Mutating a minibinder against a bacterial XRE family transcriptional regulator

Target, the regulator or possibly one domain of it: MHVEKGSSNAYADLDTPDADAMQRKAMLVMRIIDVISAKALGLAQASALMEIEASCLEAWLRGHFRDTDETVLHACLHLLEIQRH

Starting binder, 94 residues: GPPKIIIIIEFEEEAEEEEEELDEEVAEFAEEIEEAIERGEGRVAGKVPREYLDFVQVLRLRLFRDADVEVRFYTPDGRVIVYRSETFAPLFER

Predicted complex (target, then binder):
């Protein structure tokens, strides 16, 4: 058994294709979750603000975001963050 | 000092046609992890199919920011990869 110290990119540690891109997507999803939690939003409220289907947001929360374009995740985070007034 | 929370994830080799029961098992595993975090101690172990890697990564990133835990990945080819919160500290410093 070989024990090794993990890096800051576990996708790369596991030899995942496109590891850098996947790490960025995972960080974006995490930030989306953080904003949703900080604003105490329900799933329906959050998905409406992000202009996506609730089922889509649910899928991201379950880890199904590999095929989602990184720019979509950025836009969703921006929409959550620009709430004012 | 040693972490009070240890999470052990054993990644399974692909079992291509596995279904809805896996989602429930992963959800139960996540609840056990959250309970250990809330309690401030515990050792939680689970087997996770590789198709849930992205979910595990988001869960891991969230948990490491919020608690001092150690996560161990066991791979089908016999590797053990160990993560602690300081491994990701540079990602959360801007």
């Amino acid at each position: 058994m070989h024990v090794e110290k993990g890096s800051s990119n576990a996708y790369a540690d596991l030899d995942t294709p496109d590891a850098d891109a996947m790490q960025r997507k995972a960080m974006l999803v995490m930030r989306i979750i953080d904003v949703i939690s900080a604003k105490a939003l329900g799933l329906a409220q959050a998905s409406a603000l992000m202009e996506i289907e609730a089922s889509c947001l649910e899928a991201w929360l379950r880890g199904h975001f590999r095929d989602t374009d990184e720019t979509v995740l950025h836009a969703c985070l921006h929409l959550l963050e620009i709430q004012r007034h | 000092g040693p972490p009070k929370i240890i999470i052990i994830i054993e990644f399974e080799e692909e079992a291509e046609e596995e279904e809805e029961e896996l989602d429930e098992e992963v959800a139960e595993f996540a609840e056990e992890i959250e309970e250990a975090i809330e309690r401030g101690e515990g050792r939680v172990a689970g087997k996770v199919p590789r198709e849930y890697l992205d979910f595990v990564q988001v869960l891991r990133l969230r948990l490491f920011r919020d608690a001092d835990v150690e996560v161990r990945f066991y791979t089908p080819d016999g590797r053990v990869i160990v993560y602690r919160s300081e491994t990701f500290a540079p990602l959360f410093e801007r």

The site has two parts. Binder strand 4 pairs with the target's N-terminal strand, while binder helix 2 lies across a largely hydrophobic surface that includes target Tyr11, Ala26, Val29, Met30 and Phe65. Structures and outcomes alike are computed, with no assay behind them.

1. In the presence of F55Y/R79G, predicted binding appears diminished relative to the starting baseline. Binder Tyr55 rests on target Arg62 as Phe55 does, but Gly79 gives up salt bridges to target Glu4 and Asp15 and a hydrogen bond to the Asp13 backbone. That loss is the likelier cause, though neither mutation is isolated.

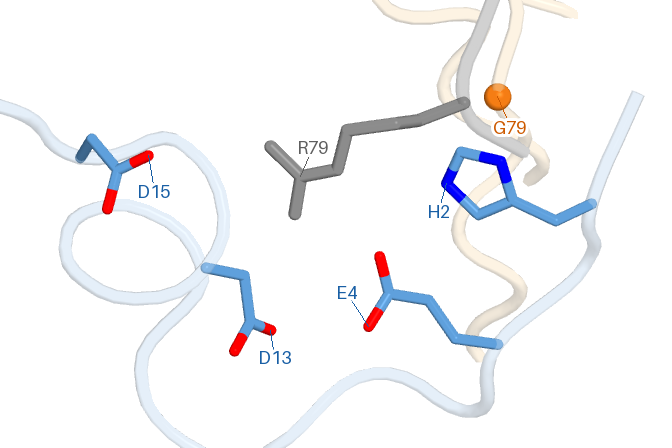
R79G beside target His2, Glu4, Asp13 and Asp15, with the old side chain gray, the new one orange and target residues blue. The close-ups each come from a single predicted structure, whose polar contacts are dashed; only those that persist from model to model count as bonds in the text.

2. The R72T variant shows essentially unchanged predicted binding. Neither side chain at this strand 3 position makes a steady contact with the target.

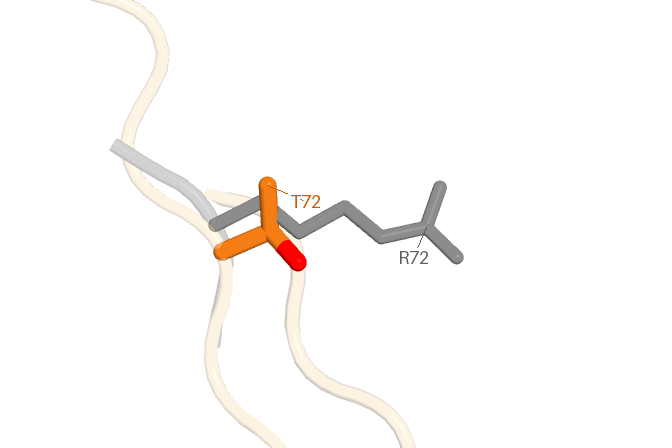
R72T, with no target residue near enough to draw.

3. If the binder acquires E19R, the complex is expected to be about as stable as before. Arg19 reaches from helix 1 to target His64, which Glu19 does not steadily touch, without evident benefit.

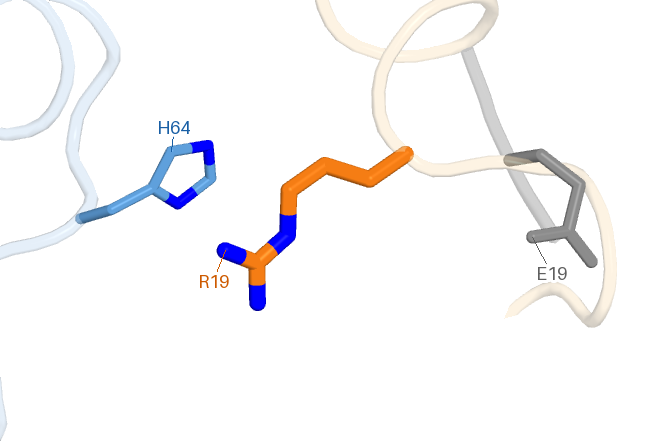
E19R beside target His64, with the old binder laid onto the new pose.

4. The F55W/R94D mutant looks like a wash in the prediction. Binder Trp55 keeps the contact with target Arg62, suggesting room for a larger ring, and position 94 engages the target in neither form.

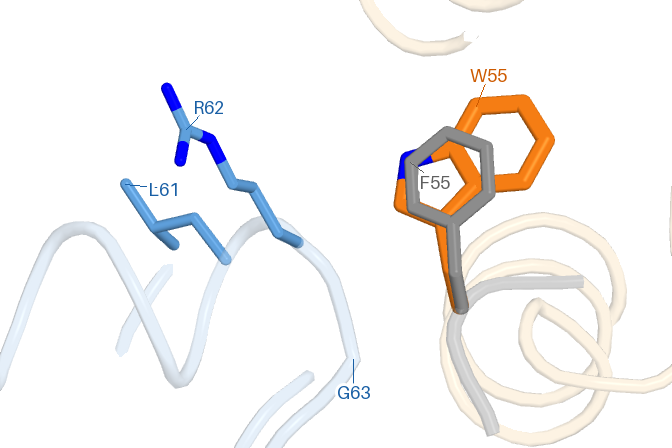
F55W beside target Leu61, Arg62 and Gly63.

5. V82R, compared with the baseline, produces equivalent predicted binding. This strand 4 residue hydrogen-bonds to target Glu4 and Gly6 backbone to backbone, and arginine preserves that pairing.

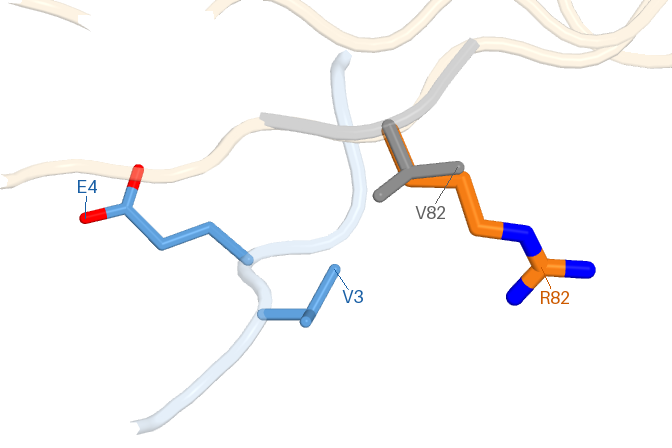
V82R beside target Val3 and Glu4.

6. With T87D, modelled binding appears unaffected. Binder helix 3 trades packing against target Ser7 for a salt bridge to Lys5, apparently an even exchange.

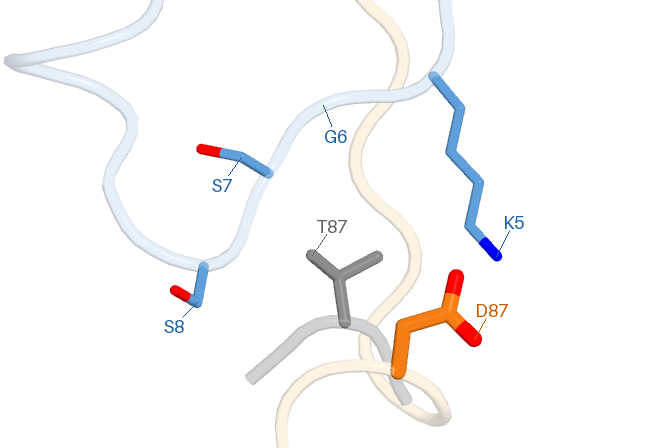
T87D beside target Lys5, Gly6, Ser7 and Ser8.

7. The L53A variant shows about the same predicted binding. Leu53 in helix 2 lies against target Tyr11 and Leu14, whereas alanine only grazes Tyr11. The contacts do not explain why this costs so little.

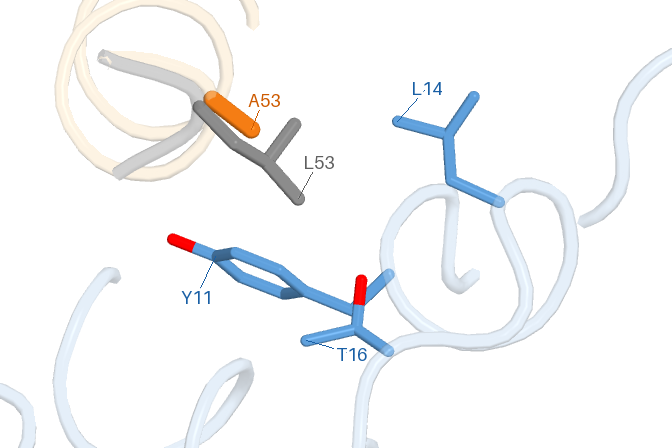
L53A beside target Tyr11, Leu14 and Thr16.

8. Given E19Q/R94Q, the complex is predicted to stay about as stable. Binder Gln19 merely brushes target His64, and Gln94, like the arginine it replaces, finds no lasting partner.

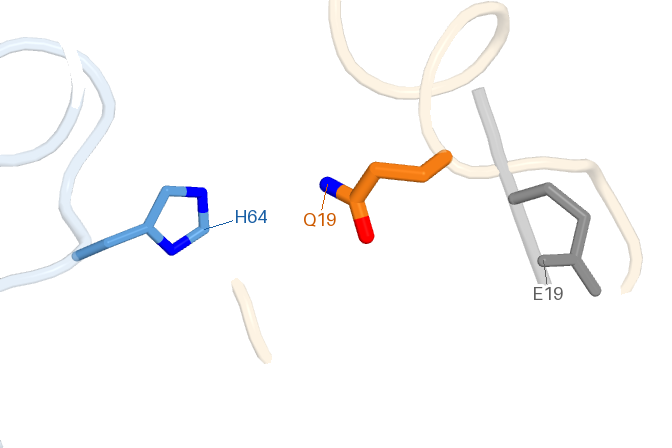
E19Q beside target His64.

9. The R62I/I81E mutant looks like a large step backward in the prediction. In the baseline, binder Arg62 lies on target Ile33, and binder Ile81 on target Glu4 and Asp13. The mutant cannot be placed reliably, so its contacts are unknown. Repulsion between Glu81 and those acids is plausible, but R62I may also contribute.

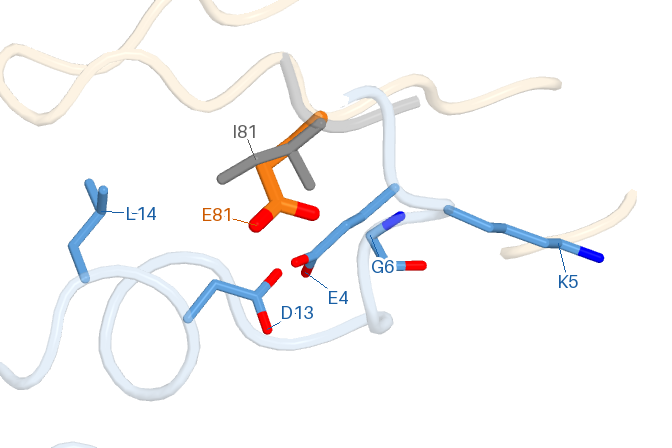
I81E with target Glu4, Lys5, Gly6, Asp13 and Leu14.

10. F55N gives computed binding equivalent to the baseline's. Binder Asn55 still touches target Arg62 and adds a hydrogen bond to its backbone, perhaps compensating for the missing ring. No mutation has been carried forward so far.

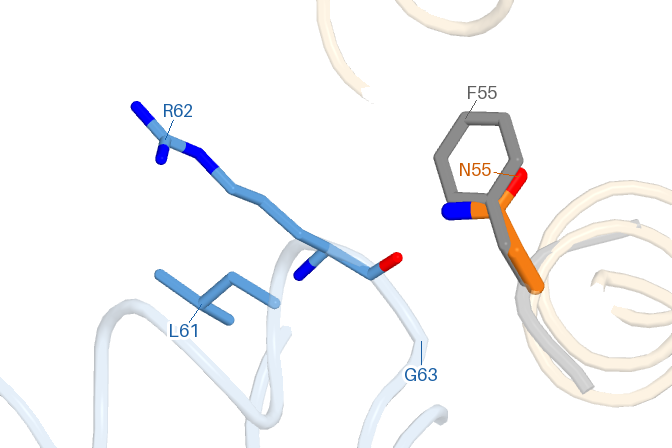
F55N beside target Leu61, Arg62 and Gly63.

11. In the presence of I5V/R50L, predicted binding appears unaffected. Binder position 5 makes no steady target contact either way, and replacing Arg50 removes only a glancing touch on target Leu14 and Thr16.

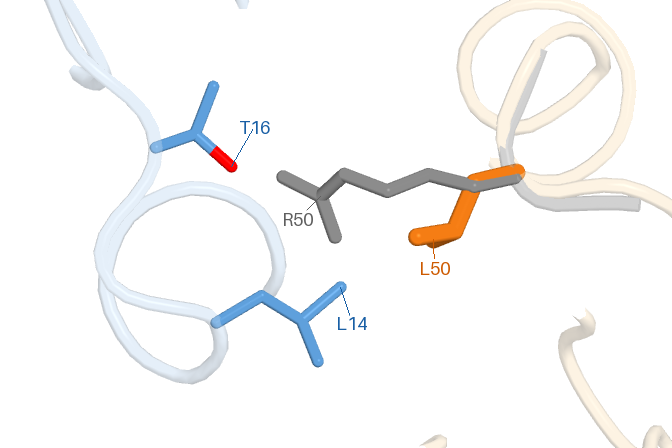
R50L with target Leu14 and Thr16.

12. The Y83H variant shows improved predicted binding and becomes the baseline. On strand 4, His83 stays against target Gly6 but loses the tyrosine's packing on Ala10 and hydrogen bond to Asp13. Meanwhile, binder Gln57 gains hydrogen bonds to the backbone of target Ser8 and Ala10, and binder Arg50 bonds to target Thr16. The smaller ring may let this stretch of the target settle better against the binder.

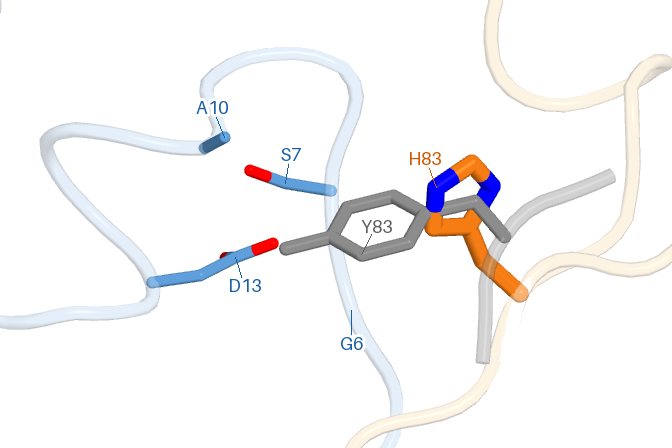
Y83H beside target Gly6, Ser7, Ala10 and Asp13.

13. If this baseline acquires Y52W, the complex is expected to be about as stable. The loop residue exchanges packing on target His64 for a light touch on Arg62, and binder Glu19 and Asp23 also let go of His64. Those contacts seem dispensable here, and Tyr52 stays.

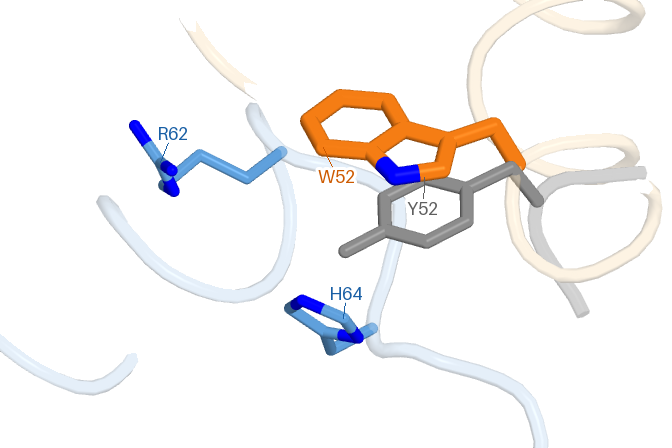
Y52W beside target Arg62 and His64.

14. The D54H mutant looks like a step backward in the model. Binder His54 keeps the hydrogen bond to target Tyr11 and adds packing on Met22 and Arg66, but loses the aspartate's salt bridge to Arg66 and hydrogen bond to its backbone. Extra packing apparently cannot replace a carboxylate facing that arginine.

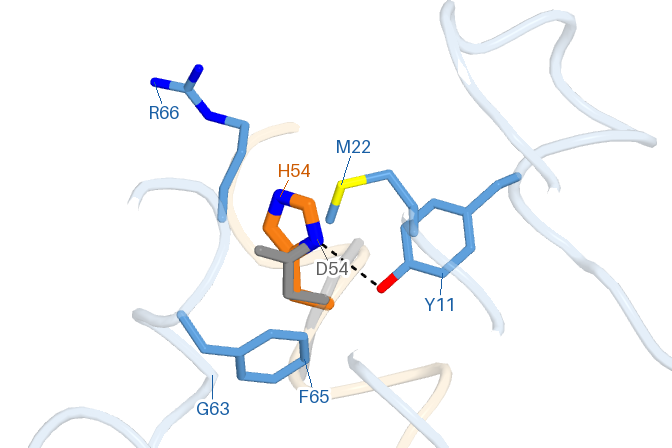
D54H among target Tyr11, Met22, Gly63, Phe65 and Arg66.

15. L61I, compared with the baseline, produces looser predicted binding. Both isomers sit on target Ala26, Met27 and Met30, so the contacts offer no explanation. A beta-branched side chain may fit less comfortably in helix 2 or against this surface.

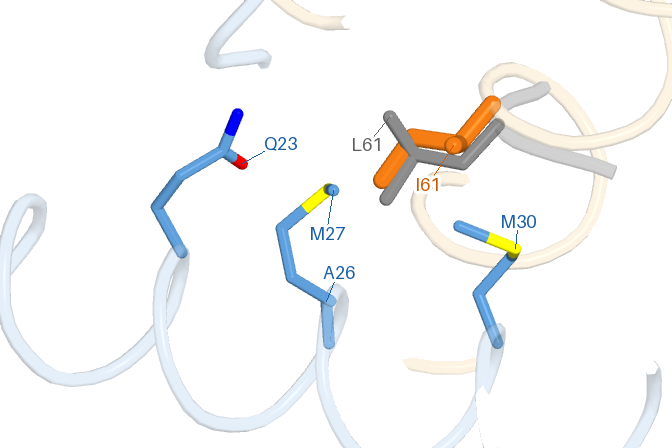
L61I beside target Gln23, Ala26, Met27 and Met30.

16. With F73W, predicted binding appears greatly diminished. On strand 3, the ring's contact shifts from target Ala10 to Leu14. Binder His83 picks up target Ala10 and Asp13, while hydrogen bonds from binder Arg50 to target Thr16 and binder Asp23 to target His64 disappear. The bulkier indole probably disturbs the fit well beyond its own position.

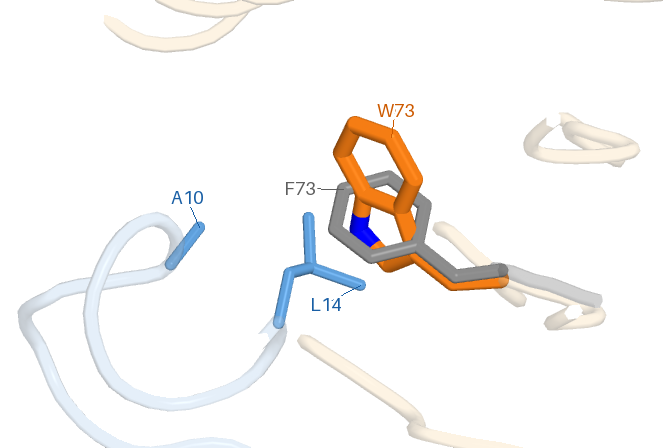
F73W beside target Ala10 and Leu14.

17. The R65L/I81E variant shows reduced predicted binding. Binder Leu65 touches target Asp34 but cannot keep the arginine's salt bridge, and binder Asp66 now lies near that same acid. Binder Glu81 also puts a negative charge by target Asp13, where isoleucine packs in the baseline. Both mutations look electrostatically unfavorable, and their effects cannot be separated.

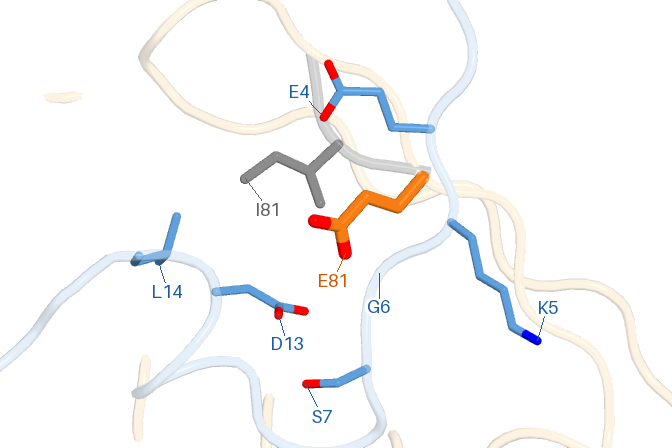
I81E beside target Glu4, Lys5, Gly6, Ser7, Asp13 and Leu14.

18. If the binder acquires E19R/A27L, the complex is predicted to be more stable, and both helix 1 mutations are kept. Arg19 lies against target His64 without the glutamate's hydrogen bond, and Leu27 just reaches target Arg62, where alanine has no steady contact. These modest changes do not explain the gain. E19R alone is neutral in trial 3, but that baseline lacks His83, so neither mutation can take sole credit.

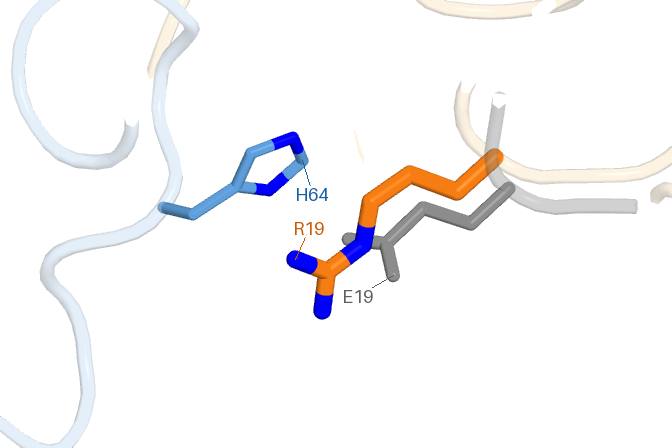
E19R beside target His64.

The best design carries E19R/A27L/Y83H and is predicted to bind far better than the start, with a confidently modelled interface.

Final binder: GPPKIIIIIEFEEEAEEEREELDEEVLEFAEEIEEAIERGEGRVAGKVPREYLDFVQVLRLRLFRDADVEVRFYTPDGRVIVHRSETFAPLFER

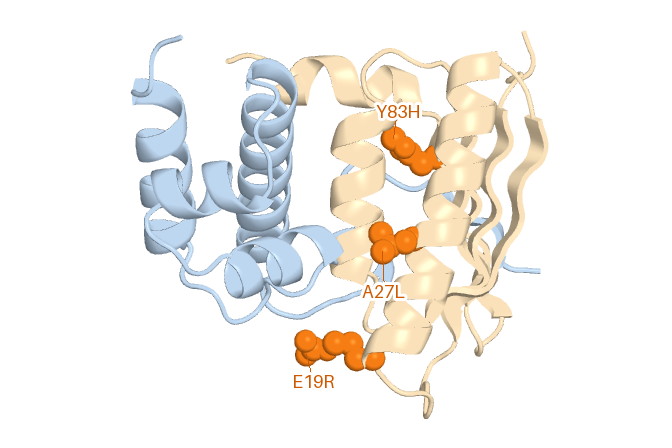
The final complex, with the target pale blue, the binder pale orange and side chains that differ from the start as orange spheres.

The predictions favor a binder that pairs with the target's N-terminal strand through the backbone of residues 80 and 82, and covers the surface around target Ala26 and Met30 with Val58 and Leu61. Shape appears to matter here: the binder does better with leucine than isoleucine at 61, phenylalanine than tryptophan at 73, and histidine than tyrosine at 83, with Gln57 bonding to the target's backbone. Arg19 and Leu27 are favored as a pair, while binder positions 52, 53, 55, 82 and 87 tolerate the substitutions tried.

Around this core, the predictions favor complementary charges: binder Asp54 facing target Arg66 and, on the evidence of paired mutations, binder Arg79 facing target Glu4 and Asp15, and binder Arg65 facing target Asp34. They argue against removing these salt bridges, or replacing the binder's nonpolar Ile81 with an acid beside target Glu4 and Asp13.